Interviewer: A phenylalanine on a target helix sits amid the hydrophobic site on this DUF370 domain-containing protein from Ammonifex.

The target reads: MLVHLGGDVTVHKKEIVAILNSEVGEAPSTKEFLRAMRDEGRLINLAGESKRRSIVITSDKVYITYLSCSALKRRAENLLLED

The starting minibinder, 94 residues long, reads: MSVKELLIDLAFYALLYFFTGDKETAKKAFAKVLKEASEKVPPSTVKELKKFIKELFKGSKVSSSDLKRFLRFLKKLFEENGFDDFVFFFEDDQ

This is the structural model for those sequences.
């Protein structure tokens, strides 16, 4: 079961650890985490110059996306309904 | 520091430990946050936080299961304190 995170990127639902509102990005601990992930090559920015709305944490990578947390949650849950 | 910021710190220090494996840095970070939490949240909550944090350090590295349990507990605290602008999504292990 795949979840689209924006652009051409999908991840397996099973790989998702957390989906967080980007407003947490204001906290120093969040900035420290994201910098560490960037330095390790794990941080993928799907938002580009668009507003960063969500941080998606998987078991391997961390994604910054323009999609809202509610949109991502609906996509993950709605895959069962689309069939 | 607010309760919201404490909860954010706890979540991200656990995640940082999960990805880096840096046990000593994680211990220092959690010790600092727990001191601040003892002044801002009920003692029973601090006791539960200490319990979950201890489980994160139990082995040589953080298990995915222990991380998810910790984050699930934090989600509950976010909701109880009215911080509805955070969305946690976890694959159900059961």

How do they meet?

Designer: That residue is Phe33, and the binder's first helix surrounds it with Phe12, Leu15, Leu16 and Phe19. The binder's C-terminal loop lies by the target strand carrying Ile19 and Leu20. Nothing here is measured: structures and binding effects alike are computed predictions.

Interviewer: What does Val87Ile do in that loop?

Designer: It is expected to enhance affinity. Valine only grazes the target's Ile19 and Leu20, whereas isoleucine rests against Leu20, probably helped by its extra carbon. This candidate becomes the parent, the design on which further substitutions are made.

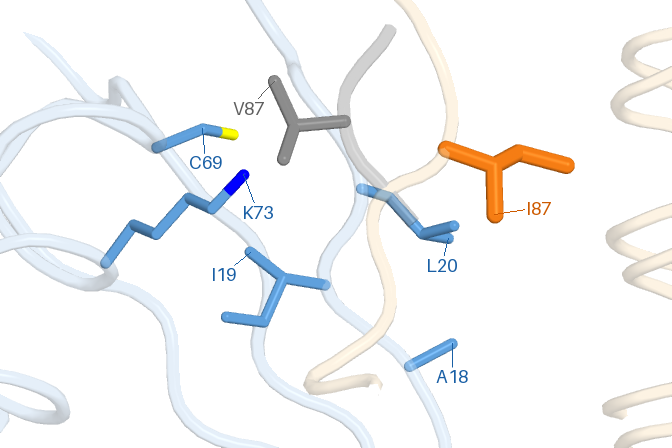
Val87Ile, with the old side chain gray, the new one orange and target residues including Ile19 and Leu20 blue. Only one of the repeated predictions is pictured each time, with dashes for its possible hydrogen bonds; the text counts only contacts that most of the models share.

Interviewer: And Leu15Ile with Phe19Met, in the first helix?

Designer: Enhanced affinity is predicted, and both carry forward. Ile15 keeps the target's Phe33 and Ile57 and adds Leu20. Met19 retains target Phe33, Met37, Arg42 and Val62, trades Ile57 and Asp60 for Lys61, and hydrogen-bonds through its backbone to Arg42. A flexible chain may fit here better than a rigid ring, but neither substitution can be credited alone.

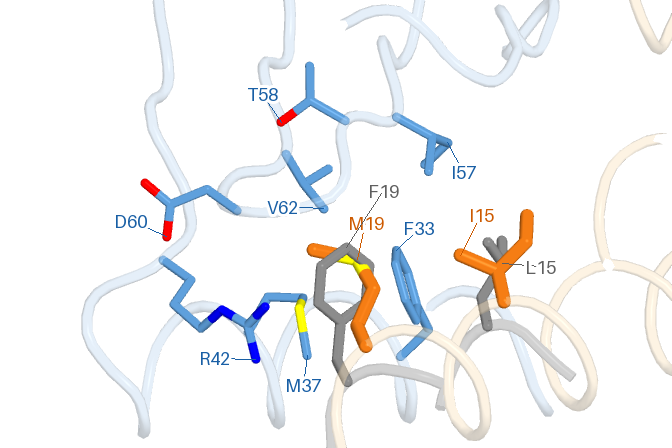
Leu15Ile and Phe19Met among target Phe33, Met37, Arg42, Ile57 and Val62.

Interviewer: How about Met1Lys with Phe18Val?

Designer: The pair is expected to reduce affinity sharply. The binder's N-terminal Met1 touches target Pro28, and its Phe18, on the first helix, lies against target Val17 and Ser59. Neither replacement holds a steady contact, so lost nonpolar coverage at either spot could be responsible.

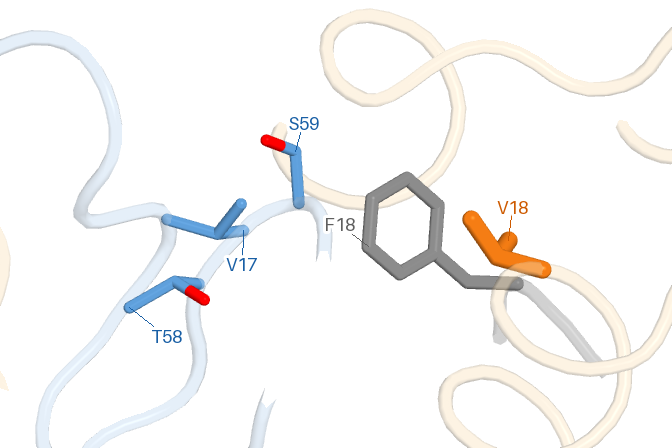
Phe18Val beside target Val17, Thr58 and Ser59.

Interviewer: What happens with Asp92Thr, near the C-terminus?

Designer: Predicted affinity is essentially unchanged, and the parent stays. Aspartate forms a salt bridge with the target's Lys13, while threonine has no lasting contact. The bridge seems to add little, as often happens when water competes for the charges.

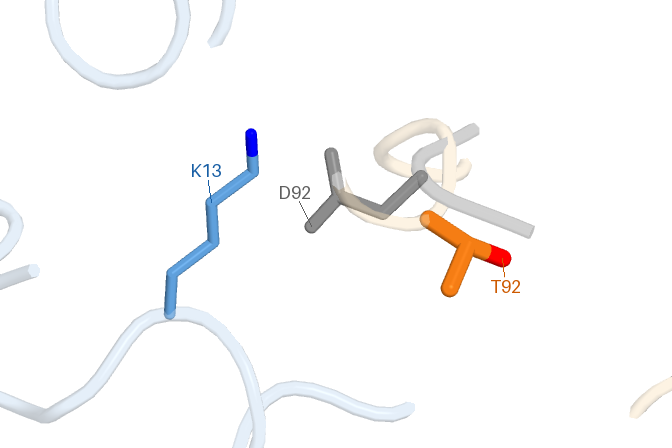
Asp92Thr beside target Lys13.

Interviewer: And Ser64Gln with Leu67Gly, in the fourth helix?

Designer: A large reduction in affinity is expected. The binder's Ser64 skims target Val17 and its Leu67 sits against it, and both contacts disappear. Glycine removes a hydrophobic side chain and tends to destabilize helices, making it the likelier cause, though the glutamine may contribute.

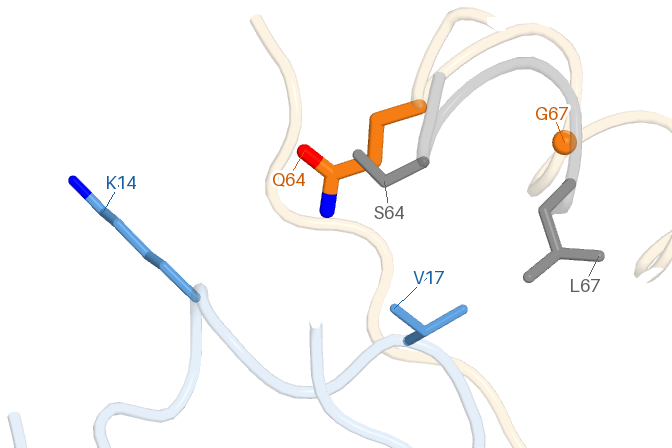
Ser64Gln and Leu67Gly near target Lys14 and Val17.

Interviewer: Back in the first helix, what about Leu16Phe?

Designer: That is expected to reduce affinity. Both side chains meet the target's Phe33, so the local contact doesn't explain it. Elsewhere, binder Lys4 loses its hydrogen bond to the backbone of target Val24, and binder Ile8 moves from target Gly25 and Glu26 to Val24. The ring may nudge the helix.

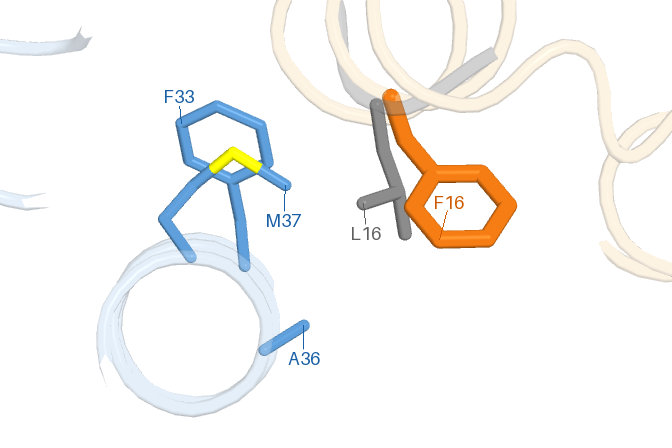
Leu16Phe with target Phe33, Ala36 and Met37.

Interviewer: How do Phe18Trp and Phe88Leu fare together?

Designer: The prediction is reduced affinity. Trp18 keeps target Val17 and Ser59 and adds Thr58. In the loop, Leu88 keeps the backbone hydrogen bond with target Ile19 and the contact with Cys69, and adds Lys73. Binder Met19 loses target Lys61, but the contacts give no clear cause. Touching more residues need not mean fitting better.

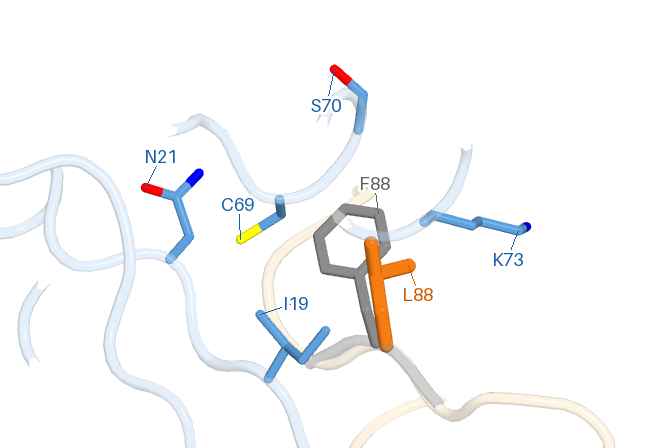
Phe88Leu near target Ile19, Cys69 and Lys73.

Interviewer: What does Phe86Leu do in the loop?

Designer: It is expected to reduce affinity. Leucine keeps the backbone hydrogen bond with target Asn21 and still touches Asn21 and Val24, but exchanges Leu20 for Glu23. I infer that the ring reaches a hydrophobic partner that leucine misses. The bond from binder Lys4 to target Val24 also goes.

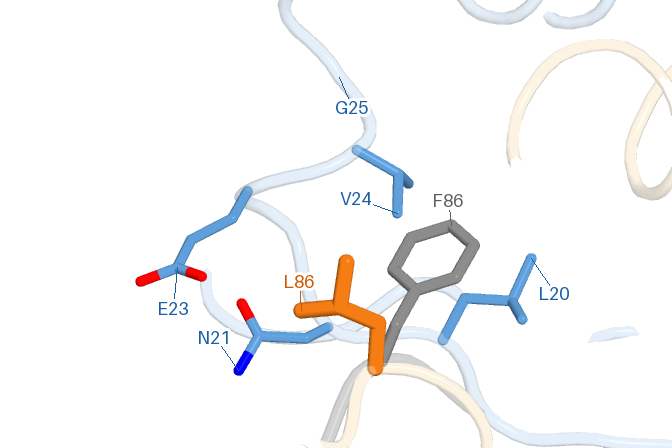
Phe86Leu with target Leu20, Asn21, Glu23 and Val24.

Interviewer: And the same exchange further along, Phe90Leu?

Designer: Here affinity is expected to be enhanced, and the candidate becomes the parent. Both residues nestle among the target's Lys13, Ile16, Ile19, Lys73 and Ala76. With identical partners, the contacts don't explain the gain, though the smaller side chain may settle more easily between strand and helix.

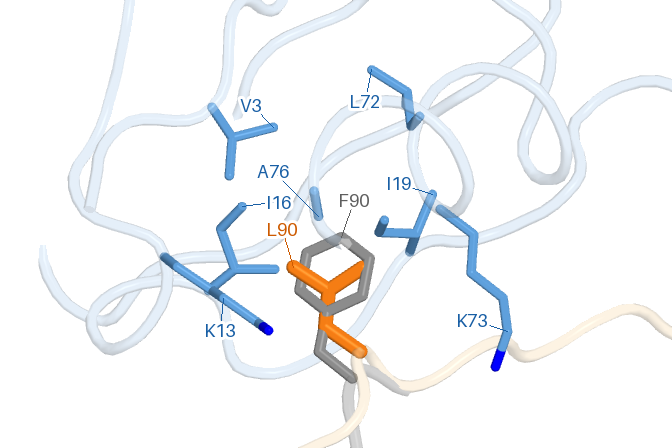
Phe90Leu among target Lys13, Ile16, Ile19, Lys73 and Ala76.

Interviewer: On that parent, what about Phe18Tyr with Phe86Leu?

Designer: Reduced affinity is expected. Tyr18 keeps the same target partners, Val17 and Ser59, while Leu86 again swaps target Leu20 for Glu23. Phe86Leu could account for the decline, so this says little about tyrosine's hydroxyl.

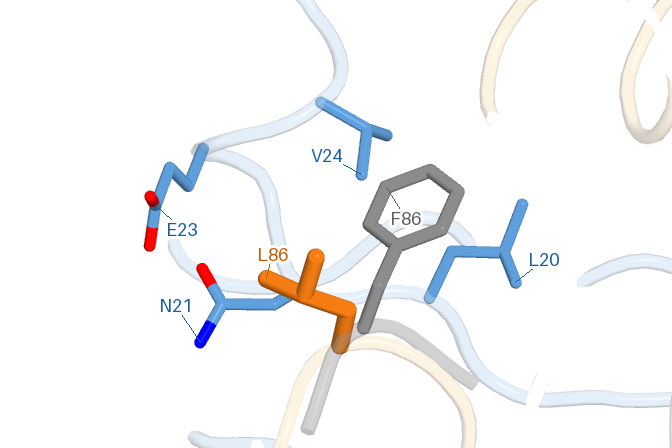
Phe86Leu beside target Leu20, Asn21, Glu23 and Val24.

Interviewer: And Leu67Pro with Phe86Leu?

Designer: That candidate is expected to reduce affinity greatly. Pro67 loses target Val17, and Leu86 loses target Leu20. The fall exceeds that of Phe86Leu alone on the earlier parent, which suggests an added cost from proline, whose backbone cannot donate a helical hydrogen bond.

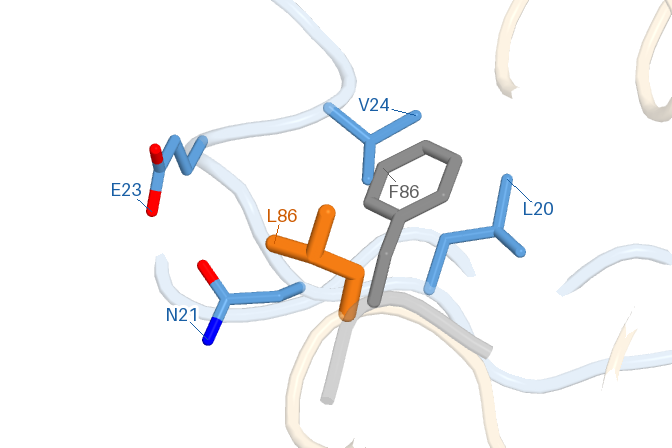
Phe86Leu and target residues Leu20, Asn21, Glu23 and Val24.

Interviewer: What if Phe86Leu comes with Phe88Val?

Designer: Modelled affinity is reduced. Both positions keep their backbone hydrogen bonds, to target Asn21 and Ile19 respectively. Val88 holds target Cys69 and adds Lys73, while Leu86 lacks target Leu20. Backbone pairing apparently isn't sufficient, although valine's own effect cannot be separated.

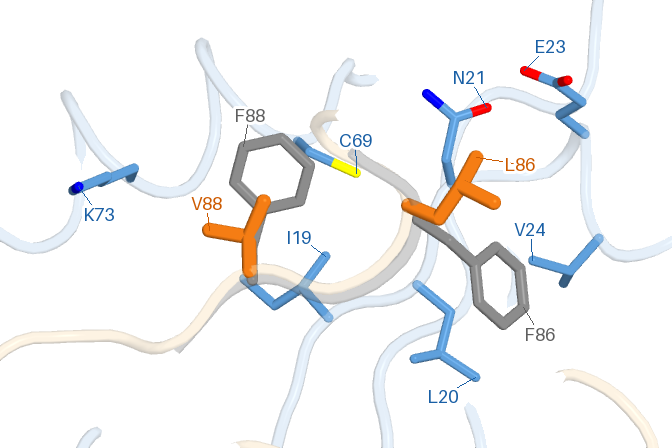
Phe86Leu and Phe88Val with target Ile19, Leu20, Asn21, Cys69 and Lys73.

Interviewer: How about Phe12Thr with Leu77Val?

Designer: Together they are expected to reduce affinity. From the first helix, Phe12 spans target Leu20, Ser29, Thr30, Phe33 and Ile55. Threonine keeps Ser29 and Phe33 and hydrogen-bonds to Thr30, but loses Leu20 and Ile55. A polar bond probably cannot repay that burial. Binder position 77, in the fourth helix, has no stable target contact either way, though valine could affect the fold.

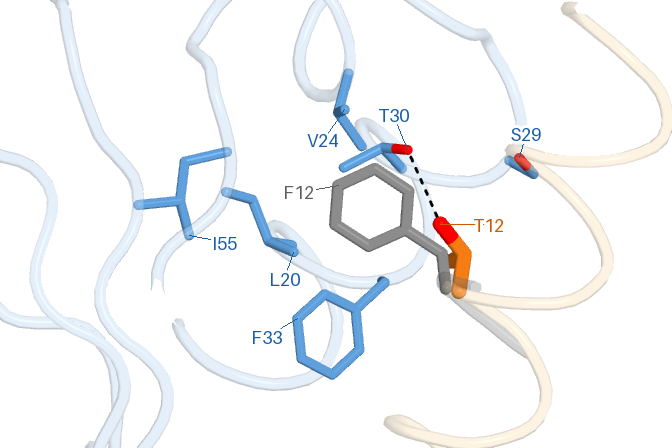
Phe12Thr among target Leu20, Ser29, Thr30, Phe33 and Ile55.

Interviewer: What does Asp93Asn do in the tail?

Designer: It is expected to leave affinity about the same, so the parent stands. Aspartate has no persistent contact, and asparagine merely brushes target Lys13, Lys14 and Ile16. This charge appears to matter little.

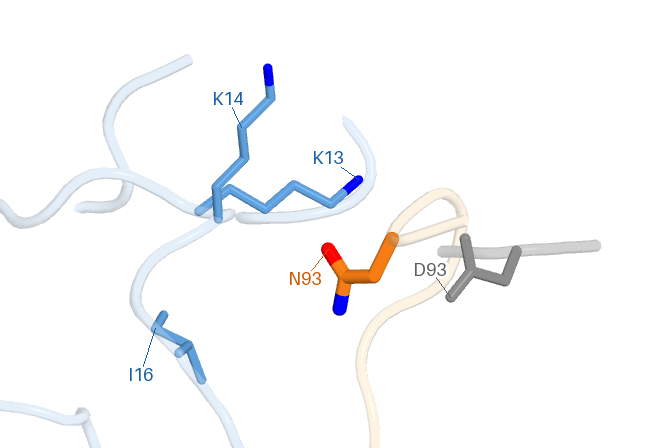
Asp93Asn near target Lys13, Lys14 and Ile16, with the old binder laid onto the new pose.

Interviewer: And Phe86Leu by itself, now that the binder has Leu90?

Designer: Affinity is again predicted to be reduced, with the same exchange of target Leu20 for Glu23. Binder Lys4 gains a salt bridge to target Glu23 but loses its bond to Val24, and binder Met1 leaves target Pro28. The preference for phenylalanine holds on both parents.

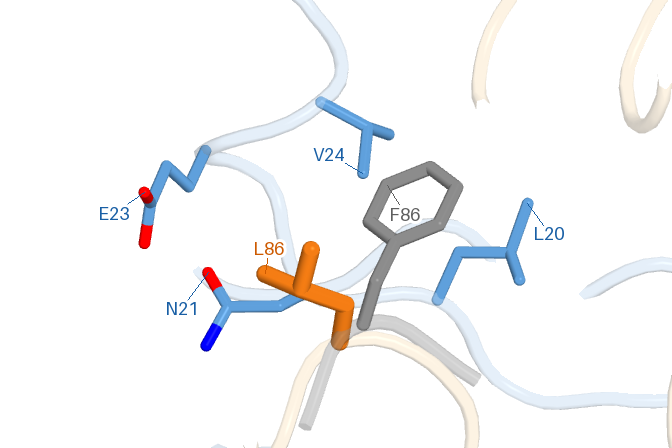
Phe86Leu near target Leu20, Asn21, Glu23 and Val24.

Interviewer: What about Leu16Val, in the first helix?

Designer: It is expected to reduce affinity severely. Valine still touches target Phe33, but binder Met1 loses target Pro28, binder Ile8 loses target Gly25, and binder Lys4 trades its bond to target Val24 for a bridge to Glu23. Similar shifts accompany milder declines, so they don't explain the size. Since phenylalanine also falls short, leucine's particular shape and its suitability for helices may both matter.

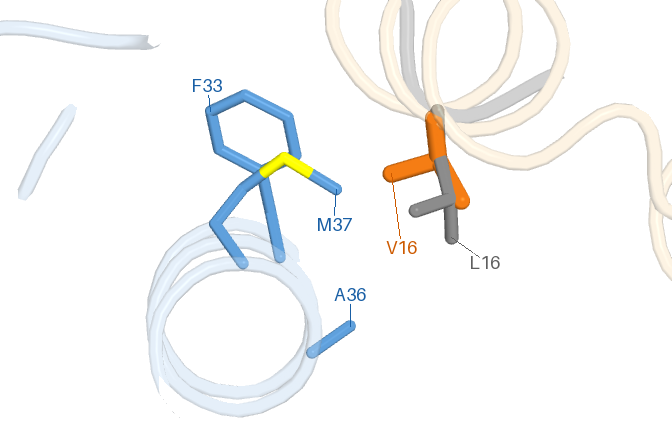
Leu16Val with target Phe33, Ala36 and Met37.

Interviewer: Which design comes out best overall?

Designer: The one carrying Val87Ile, Leu15Ile, Phe19Met and Phe90Leu. It is expected to enhance affinity greatly over the start, and its interface is confidently predicted.

Its sequence is: MSVKELLIDLAFYAILYFMTGDKETAKKAFAKVLKEASEKVPPSTVKELKKFIKELFKGSKVSSSDLKRFLRFLKKLFEENGFDDFIFFLEDDQ

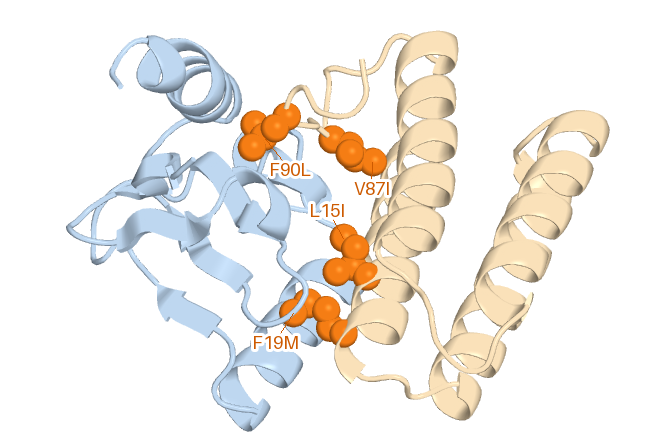
The final complex, with the target pale blue, the binder pale orange and side chains that differ from the start as orange spheres.

Interviewer: So what does this target want from a binder?

Designer: The predictions favor a hydrophobic helix face around target Phe33 and Leu20: binder Phe12 for reach, leucine at 16, and Ile15 together with Met19. They also favor covering target Val17 with binder Phe18 and Leu67, though that evidence comes from paired substitutions.

In the binder's loop, they favor backbone pairing with target Ile19 and Asn21, supported by phenylalanine at binder position 86 and probably 88, isoleucine at 87 and leucine at 90. Size has to suit each position, since the same phenylalanine-to-leucine change is predicted to help at 90 and hurt at 86. The binder's charge at either 92 or 93 looks dispensable. The predictions argue against valine or phenylalanine at 16 and, less directly, against small side chains at 12 and 18 or helix breakers at 67.